Minibinder mutations at the TsaE interface

A phenylalanine in a surface loop is the landmark of this site on TsaE, a tRNA threonylcarbamoyladenosine biosynthesis protein. The site also takes in a glycine-rich loop and an acidic, proline-containing loop. All effects on binding described here come from computed structures, and none has been measured in a laboratory.

Target sequence: MSSRVVAGTDEMEALGRELGAQLRAGDLVVLTGPLGAGKTTLTRGIGEALGVRGPITSPTFVLARTHPALGGGPDLVHVDAYRLGNALELDDLDIDYDTSVVVAEWGHGLIESESSSGSWLEVVIARPEGAGDDFDPSDAPEEPRTVTITGFGPRWKDAFDE

Starting binder, 84 residues: QRRRLTEEEREEIREAVRVQAERFNRLGGEDIDLRLFWEMMSDDFTAEDLRSENFAELLERRAEEMAEDARRYRRLRERRRARQ

In the starting model, that phenylalanine, target Phe61, is surrounded by binder Phe24, Met40, Met66, Ala70 and Tyr73. Binder helix 2 crosses the glycine-rich loop, where its Asp43 hydrogen-bonds to the backbone of target Gly38, Lys39 and Thr40. Helices 1 and 2 meet the acidic loop around target Phe135 and Pro137. Each mutant is made from, and compared with, the baseline, meaning the best design so far.

1. I13V with S42Y is disfavored by the calculation. In the baseline, binder Ile13 in helix 1 rests against target Ser138, while binder Ser42 in helix 2 just grazes target Gly36. The mutant cannot be placed reliably on the target. A tyrosine may be too bulky beside the glycine-rich loop, but the shorter valine could also contribute.

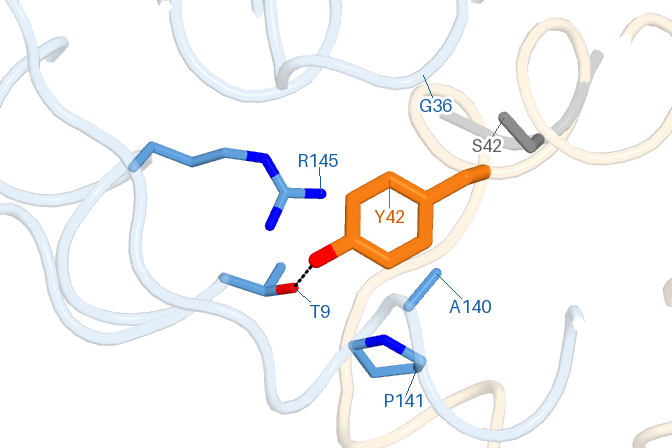
S42Y, with the old side chain in gray, the new one in orange, and target Thr9, Gly36, Ala140, Pro141 and Arg145 in blue. Throughout, dashed lines are the polar contacts of just the one model drawn; the text counts only contacts that most of the models share.

2. T46V and Y73D give a predicted loss, with no dependable model of the complex. Binder Thr46, in a loop, only brushes target Pro141. Binder Tyr73 in helix 4 covers target Phe61 and Leu63 and hydrogen-bonds to the backbone of target Arg83. A short, charged aspartate probably suits that nonpolar patch poorly, although the mutations are not tested separately.

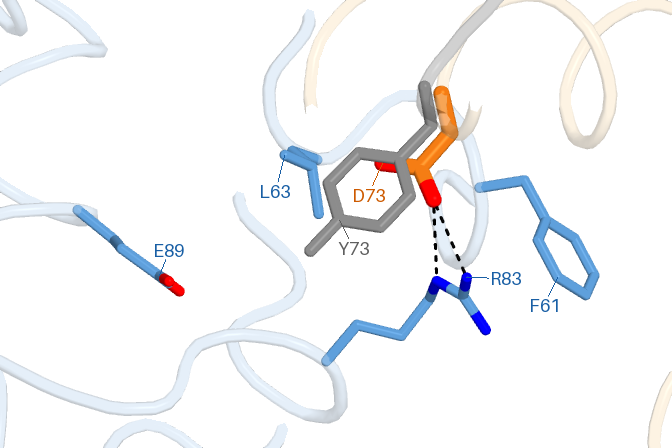
Y73D beside target Phe61, Leu63, Arg83 and Glu89.

3. L36G plus D43F is predicted to destabilize the complex. Both are in helix 2, where binder Leu36 touches target Leu35 and binder Asp43 engages the backbone of the glycine-rich loop. Phenylalanine cannot accept those hydrogen bonds, and glycine removes a side chain and tends to loosen helices. Either could explain why no clear binding geometry emerges.

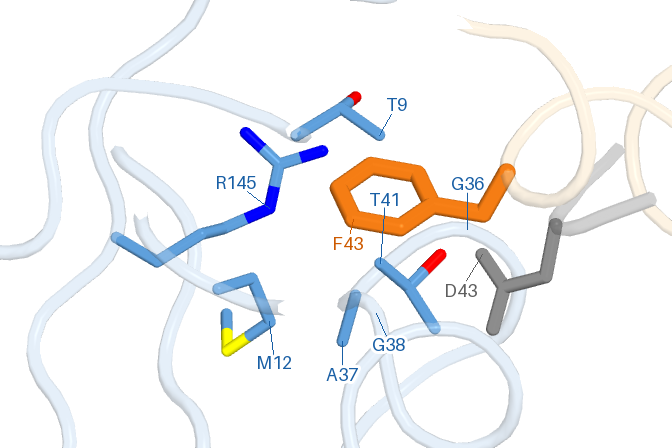
D43F among target Gly36, Ala37, Gly38 and Thr41.

4. R14F with M40F is a predicted loss. Binder Arg14 in helix 1 forms a salt bridge with target Asp136 and leans on Pro137 beside it, while binder Met40 in helix 2 meets target Phe61. The mutant's placement is uncertain. Losing the charge pair and replacing a flexible methionine with a rigid ring are both plausible costs.

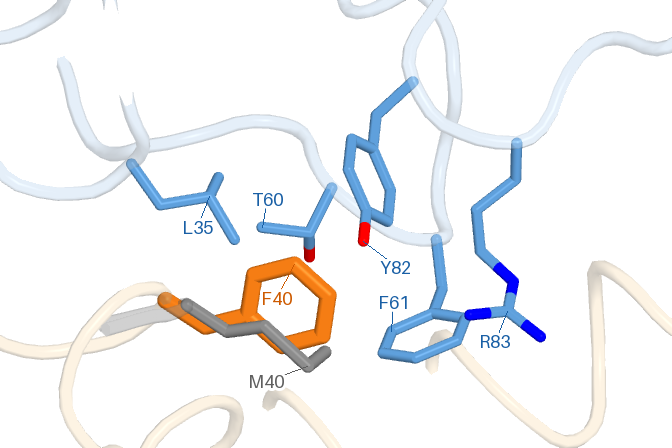
M40F near target Leu35, Thr60, Phe61, Tyr82 and Arg83.

5. I13V and F45L together are disfavored. Before mutation, binder Ile13 contacts target Ser138, and the binder's loop residue Phe45 has only a glancing contact with target Pro141. Both side chains become smaller, but the mutant yields no trustworthy arrangement, and these modest contacts do not explain the result.

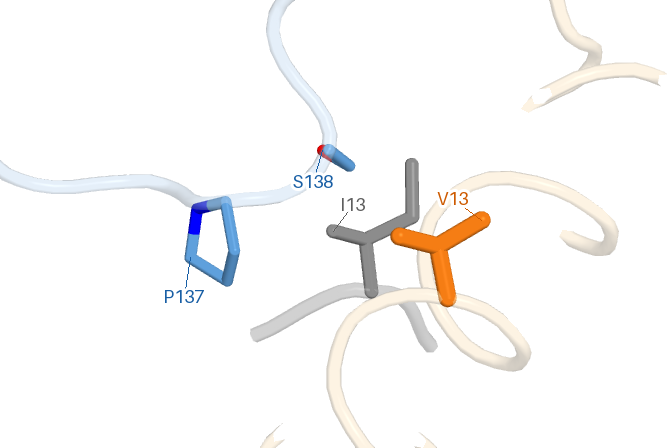
I13V next to target Pro137 and Ser138.

6. I13T paired with Y73I is predicted to destabilize the complex. Threonine offers target Ser138 less nonpolar surface than binder Ile13 does. Isoleucine at binder position 73 stays hydrophobic, yet lacks the ring and hydroxyl that reach target Phe61, Leu63 and Arg83. These are only possible causes, since the calculation cannot settle where the mutant sits.

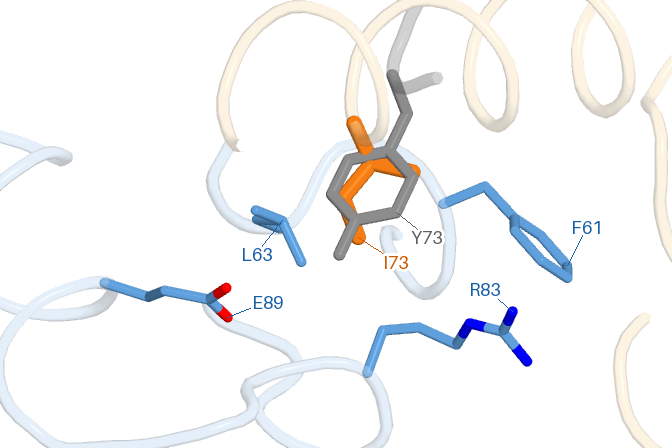
Y73I with target Phe61, Leu63, Arg83 and Glu89.

7. S42I with L76R brings a large predicted gain. Where binder Ser42 hardly reaches target Gly36, Ile42 fits against both Gly36 and Ala140, and so may fill a gap between the two target loops. In helix 4, binder Leu76 has no consistent partner and Arg76 only skims target Phe61. Elsewhere, binder Ile13 gains target Pro137, while binder Phe24 leaves target Phe61. The contacts point toward Ile42, though its effect is not isolated. Both mutations enter the baseline.

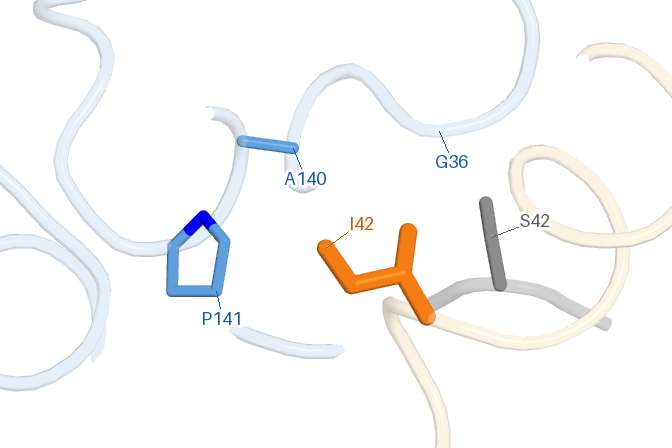
S42I beside target Gly36, Ala140 and Pro141.

8. E39L and D69E are favored by the calculation. At binder position 39 in helix 2, leucine gives up a salt bridge with target Arg127 but lies against target Gly36 as well as Leu35, keeping the backbone hydrogen bond to Gly36. A nonpolar side chain may suit this stretch better. In helix 4, binder Glu69 keeps the aspartate's contact with target Val62 and its salt bridge with target Arg65. Both mutations are carried forward, with their separate contributions unknown.

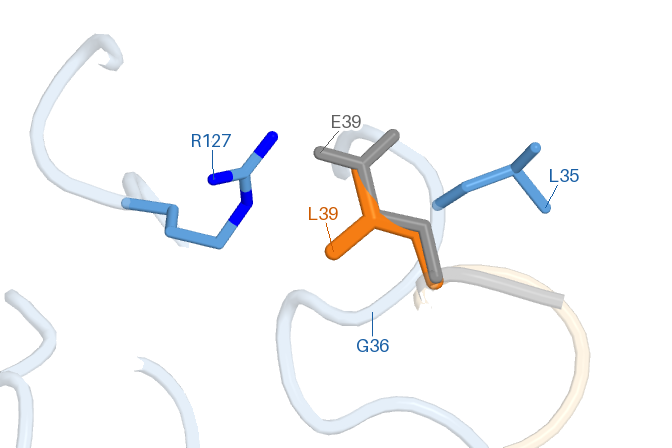
E39L with target Leu35, Gly36 and Arg127.

9. R4P plus L36E is predicted to stabilize the complex. Direct contact actually fades at both sites, between binder loop position 4 and target Glu142 and between binder position 36 and target Leu35. Binder Arg51 gains a salt bridge with target Glu142, while binder Arg10 loses its bridge to target Asp136. Proline may stiffen the binder's opening loop, but the contacts give no clear explanation. The pair joins the baseline.

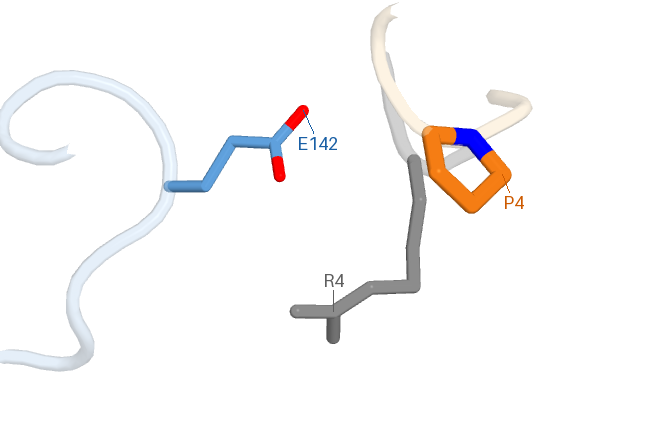
R4P near target Glu142.

10. W38M with T46I is strongly disfavored. Binder Trp38 in helix 2 spans target Phe135 and Pro137 and hydrogen-bonds to the Pro137 backbone, whereas methionine keeps only the nonpolar contact with Pro137. Binder Ile13 and Val17 also part from that proline. Binder Ile46 makes closer contact with target Glu13 and Arg44 than threonine does, but this apparently cannot offset a looser hold on the acidic loop.

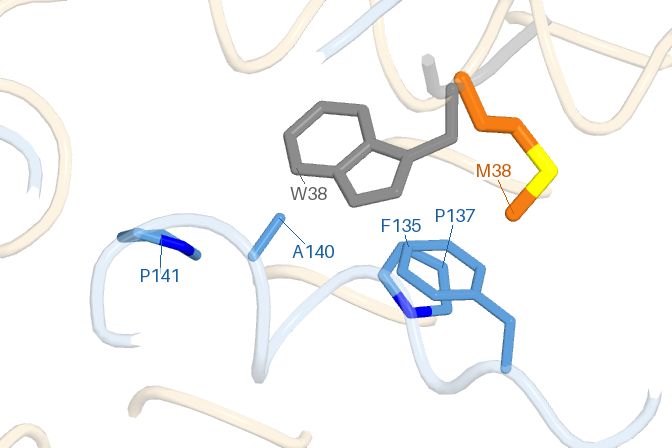
W38M beside target Phe135, Pro137, Ala140 and Pro141.

11. R35P and D44H produce a large predicted loss. Binder Pro35 still touches target Phe135 and removes a like-charge encounter with target Arg127, but proline may strain helix 2. Binder His44 keeps target Thr57 and the hydrogen bond to the Ser58 backbone, yet loses the aspartate's bond to that serine's side chain. Farther away, the salt bridges from binder Arg77 and Arg80 to target Glu89 and Asp92 disappear, suggesting a wider shift.

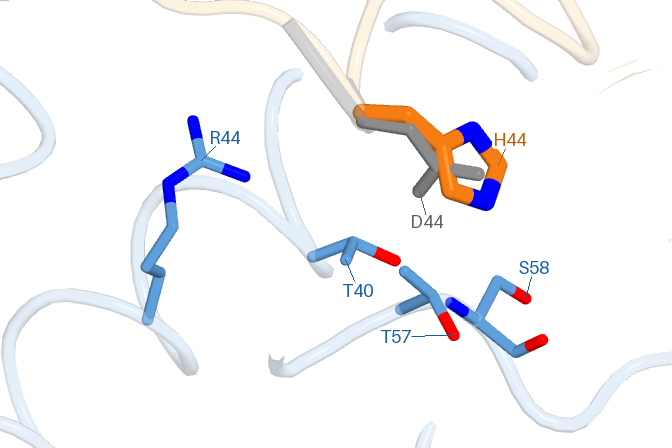
D44H among target Thr40, Arg44, Thr57 and Ser58.

12. I42G combined with E69D is predicted to destabilize the complex greatly. Glycine forfeits the contacts of binder Ile42 with target Gly36, Ala140 and Pro141, and may weaken the helix. Binder Asp69 still meets target Val62 but here loses the salt bridge with target Arg65. Since earlier baselines accommodate Asp69, the glycine seems the likelier cause.

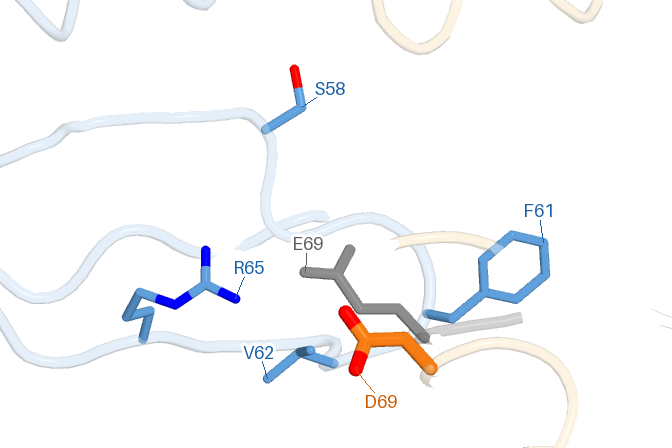
E69D near target Ser58, Phe61, Val62 and Arg65.

13. For E69F with Y73I, the predicted loss is large. Binder Phe69 touches target Phe61 as well as Val62, but gives up the salt bridge with target Arg65. Binder Ile73 retains target Phe61 and falls short of Leu63 and Arg83. Hydrophobic contact alone appears to be a poor substitute for the charge pair and the tyrosine's reach.

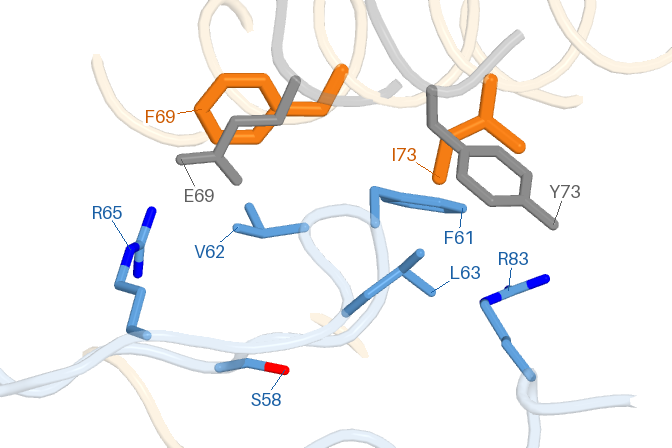
E69F and Y73I with target Phe61, Val62, Leu63, Arg65 and Arg83.

14. D44A and F45Y are heavily disfavored by the calculation, which finds no reliable placement. Alanine cannot supply the side-chain hydrogen bonding that binder Asp44 offers target Ser58. Binder Phe45 lies at the fringe of target Thr9 and Arg44, where an added hydroxyl might also be awkward. The two effects cannot be separated.

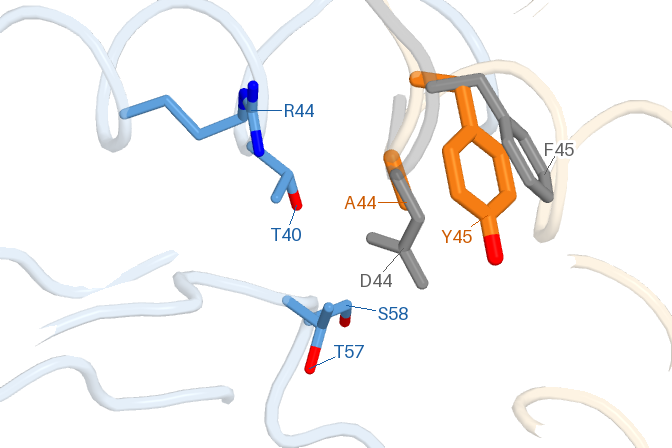
D44A and F45Y beside target Thr40, Arg44, Thr57 and Ser58.

15. L34I with D44E leaves predicted binding essentially unchanged. In helix 2, binder Ile34 meets target Phe135 as leucine does. Binder Glu44 keeps target Thr57 and the bond to the Ser58 backbone, and rests against that serine instead of bonding to its side chain. Binder Asp43 adds a hydrogen bond to target Thr41. These conservative mutations seem tolerated, but neither is kept.

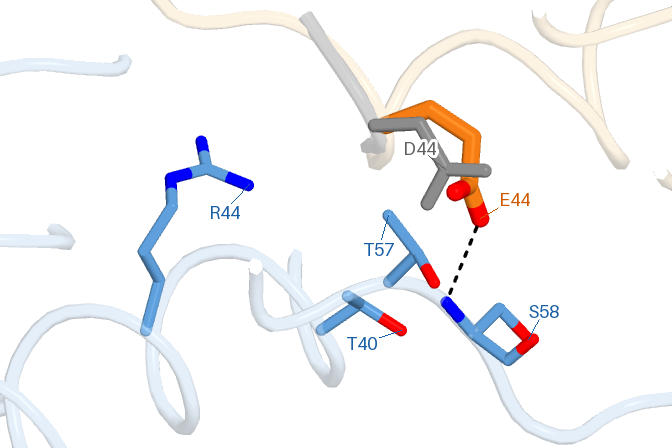
D44E with target Thr40, Arg44, Thr57 and Ser58.

16. E30I plus R62H gives a large predicted loss. The binder's loop residue Ile30 sits more closely on target Phe61 than glutamate does. In helix 4, binder His62 stays against target Thr57 and hydrogen-bonds to it, but lacks the arginine's bond to the target Ser58 backbone. Binder Asp44 also loses its bond to that serine's side chain, so disruption around Ser58 may outweigh the new contacts.

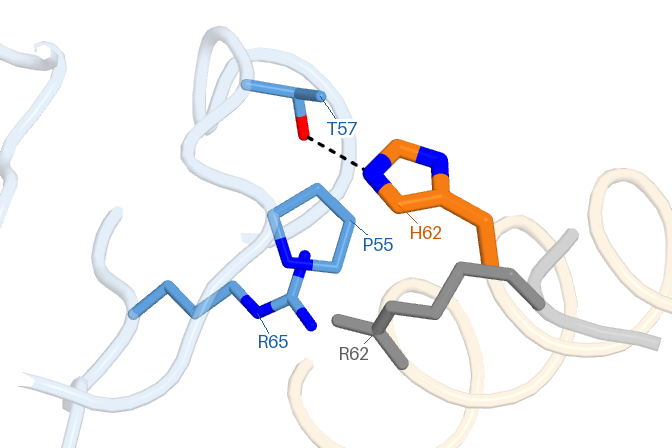
R62H, with the old binder laid onto the new pose, near target Pro55, Thr57 and Arg65.

17. L5F and A47M are about neutral in the calculation. Binder Phe5, in the opening loop, adds contact with target Pro141 but loses a backbone hydrogen bond to target Glu142. Binder Met47 in helix 3 reaches target Thr9, Asp10 and Glu142, where alanine makes little contact. Losses elsewhere, including the salt bridge from binder Arg10 to target Glu142, may cancel the additions. The baseline stays as it is.

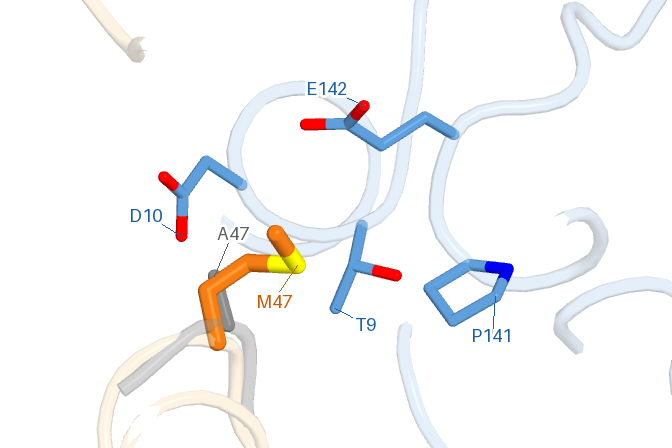
A47M beside target Thr9, Asp10, Pro141 and Glu142.

18. L39A with D44E is predicted to destabilize the complex markedly. Binder Ala39 keeps target Leu35 and the backbone hydrogen bond to Gly36, but no longer presses against target Gly36 or Arg127. Binder Ile42 also loses target Ala140. Binder Glu44 makes the same contacts as in the roughly neutral mutant 15, which suggests that shortening Leu39 is the main cost.

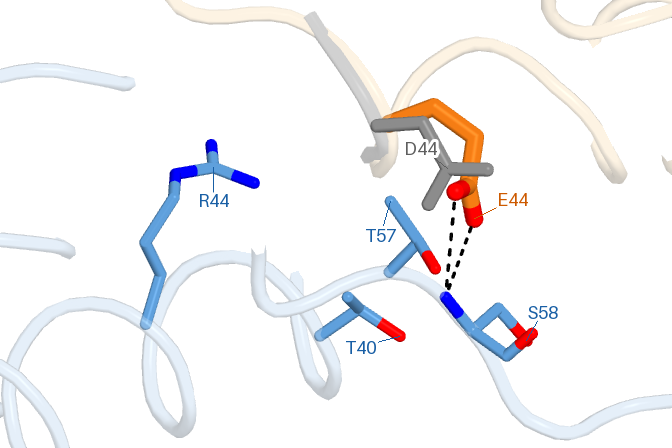
D44E among target Thr40, Arg44, Thr57 and Ser58.

The best design overall is mutant 9, which carries R4P, L36E, E39L, S42I, D69E and L76R. It is a large predicted gain over the start, and its interface is modelled with confidence.

Final binder: QRRPLTEEEREEIREAVRVQAERFNRLGGEDIDLREFWLMMIDDFTAEDLRSENFAELLERRAEEMAEEARRYRRRRERRRARQ

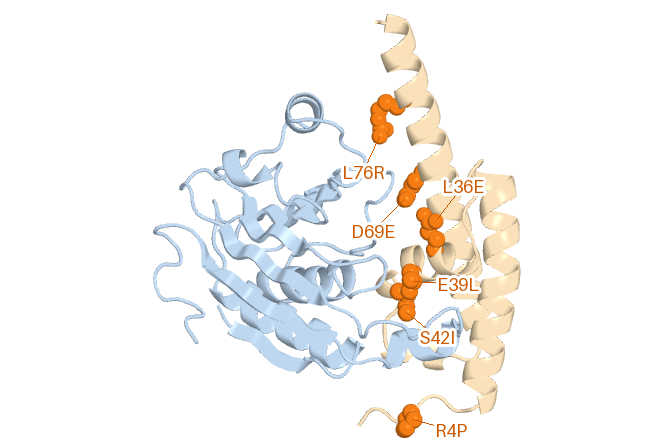
The final complex, with the target in pale blue, the binder in pale orange and the side chains that differ from the start as orange spheres.

The predictions favor a binder that engages all three parts of the site, although the paired mutations make each positional preference an inference. At the glycine-rich loop, they favor substantial aliphatic side chains, binder Leu39 and Ile42, with Asp43 hydrogen-bonded to the target backbone. Nearby, an acidic residue at binder position 44 and arginine at 62 suit target Thr57 and Ser58.

Around target Phe61, the favored arrangement is binder Met40, Met66 and Ala70 with the long aromatic Tyr73, bordered by salt bridges from binder Glu69, Arg77 and Arg80 to target Arg65, Glu89 and Asp92. At the acidic loop, it is binder Trp38 across target Phe135 and Pro137, supported by binder Ile13, with binder Arg10, Arg14 and Arg51 matching the negative charges.

Mutants fare worse in the calculation when they put glycine or proline into helix 2, place aromatic rings at binder positions 42 or 43, shrink Trp38, Leu39, Arg62 or Tyr73, or remove the acid at 44 or 69. Extra nonpolar contact at the rim brings no predicted gain when established contacts are lost along with it.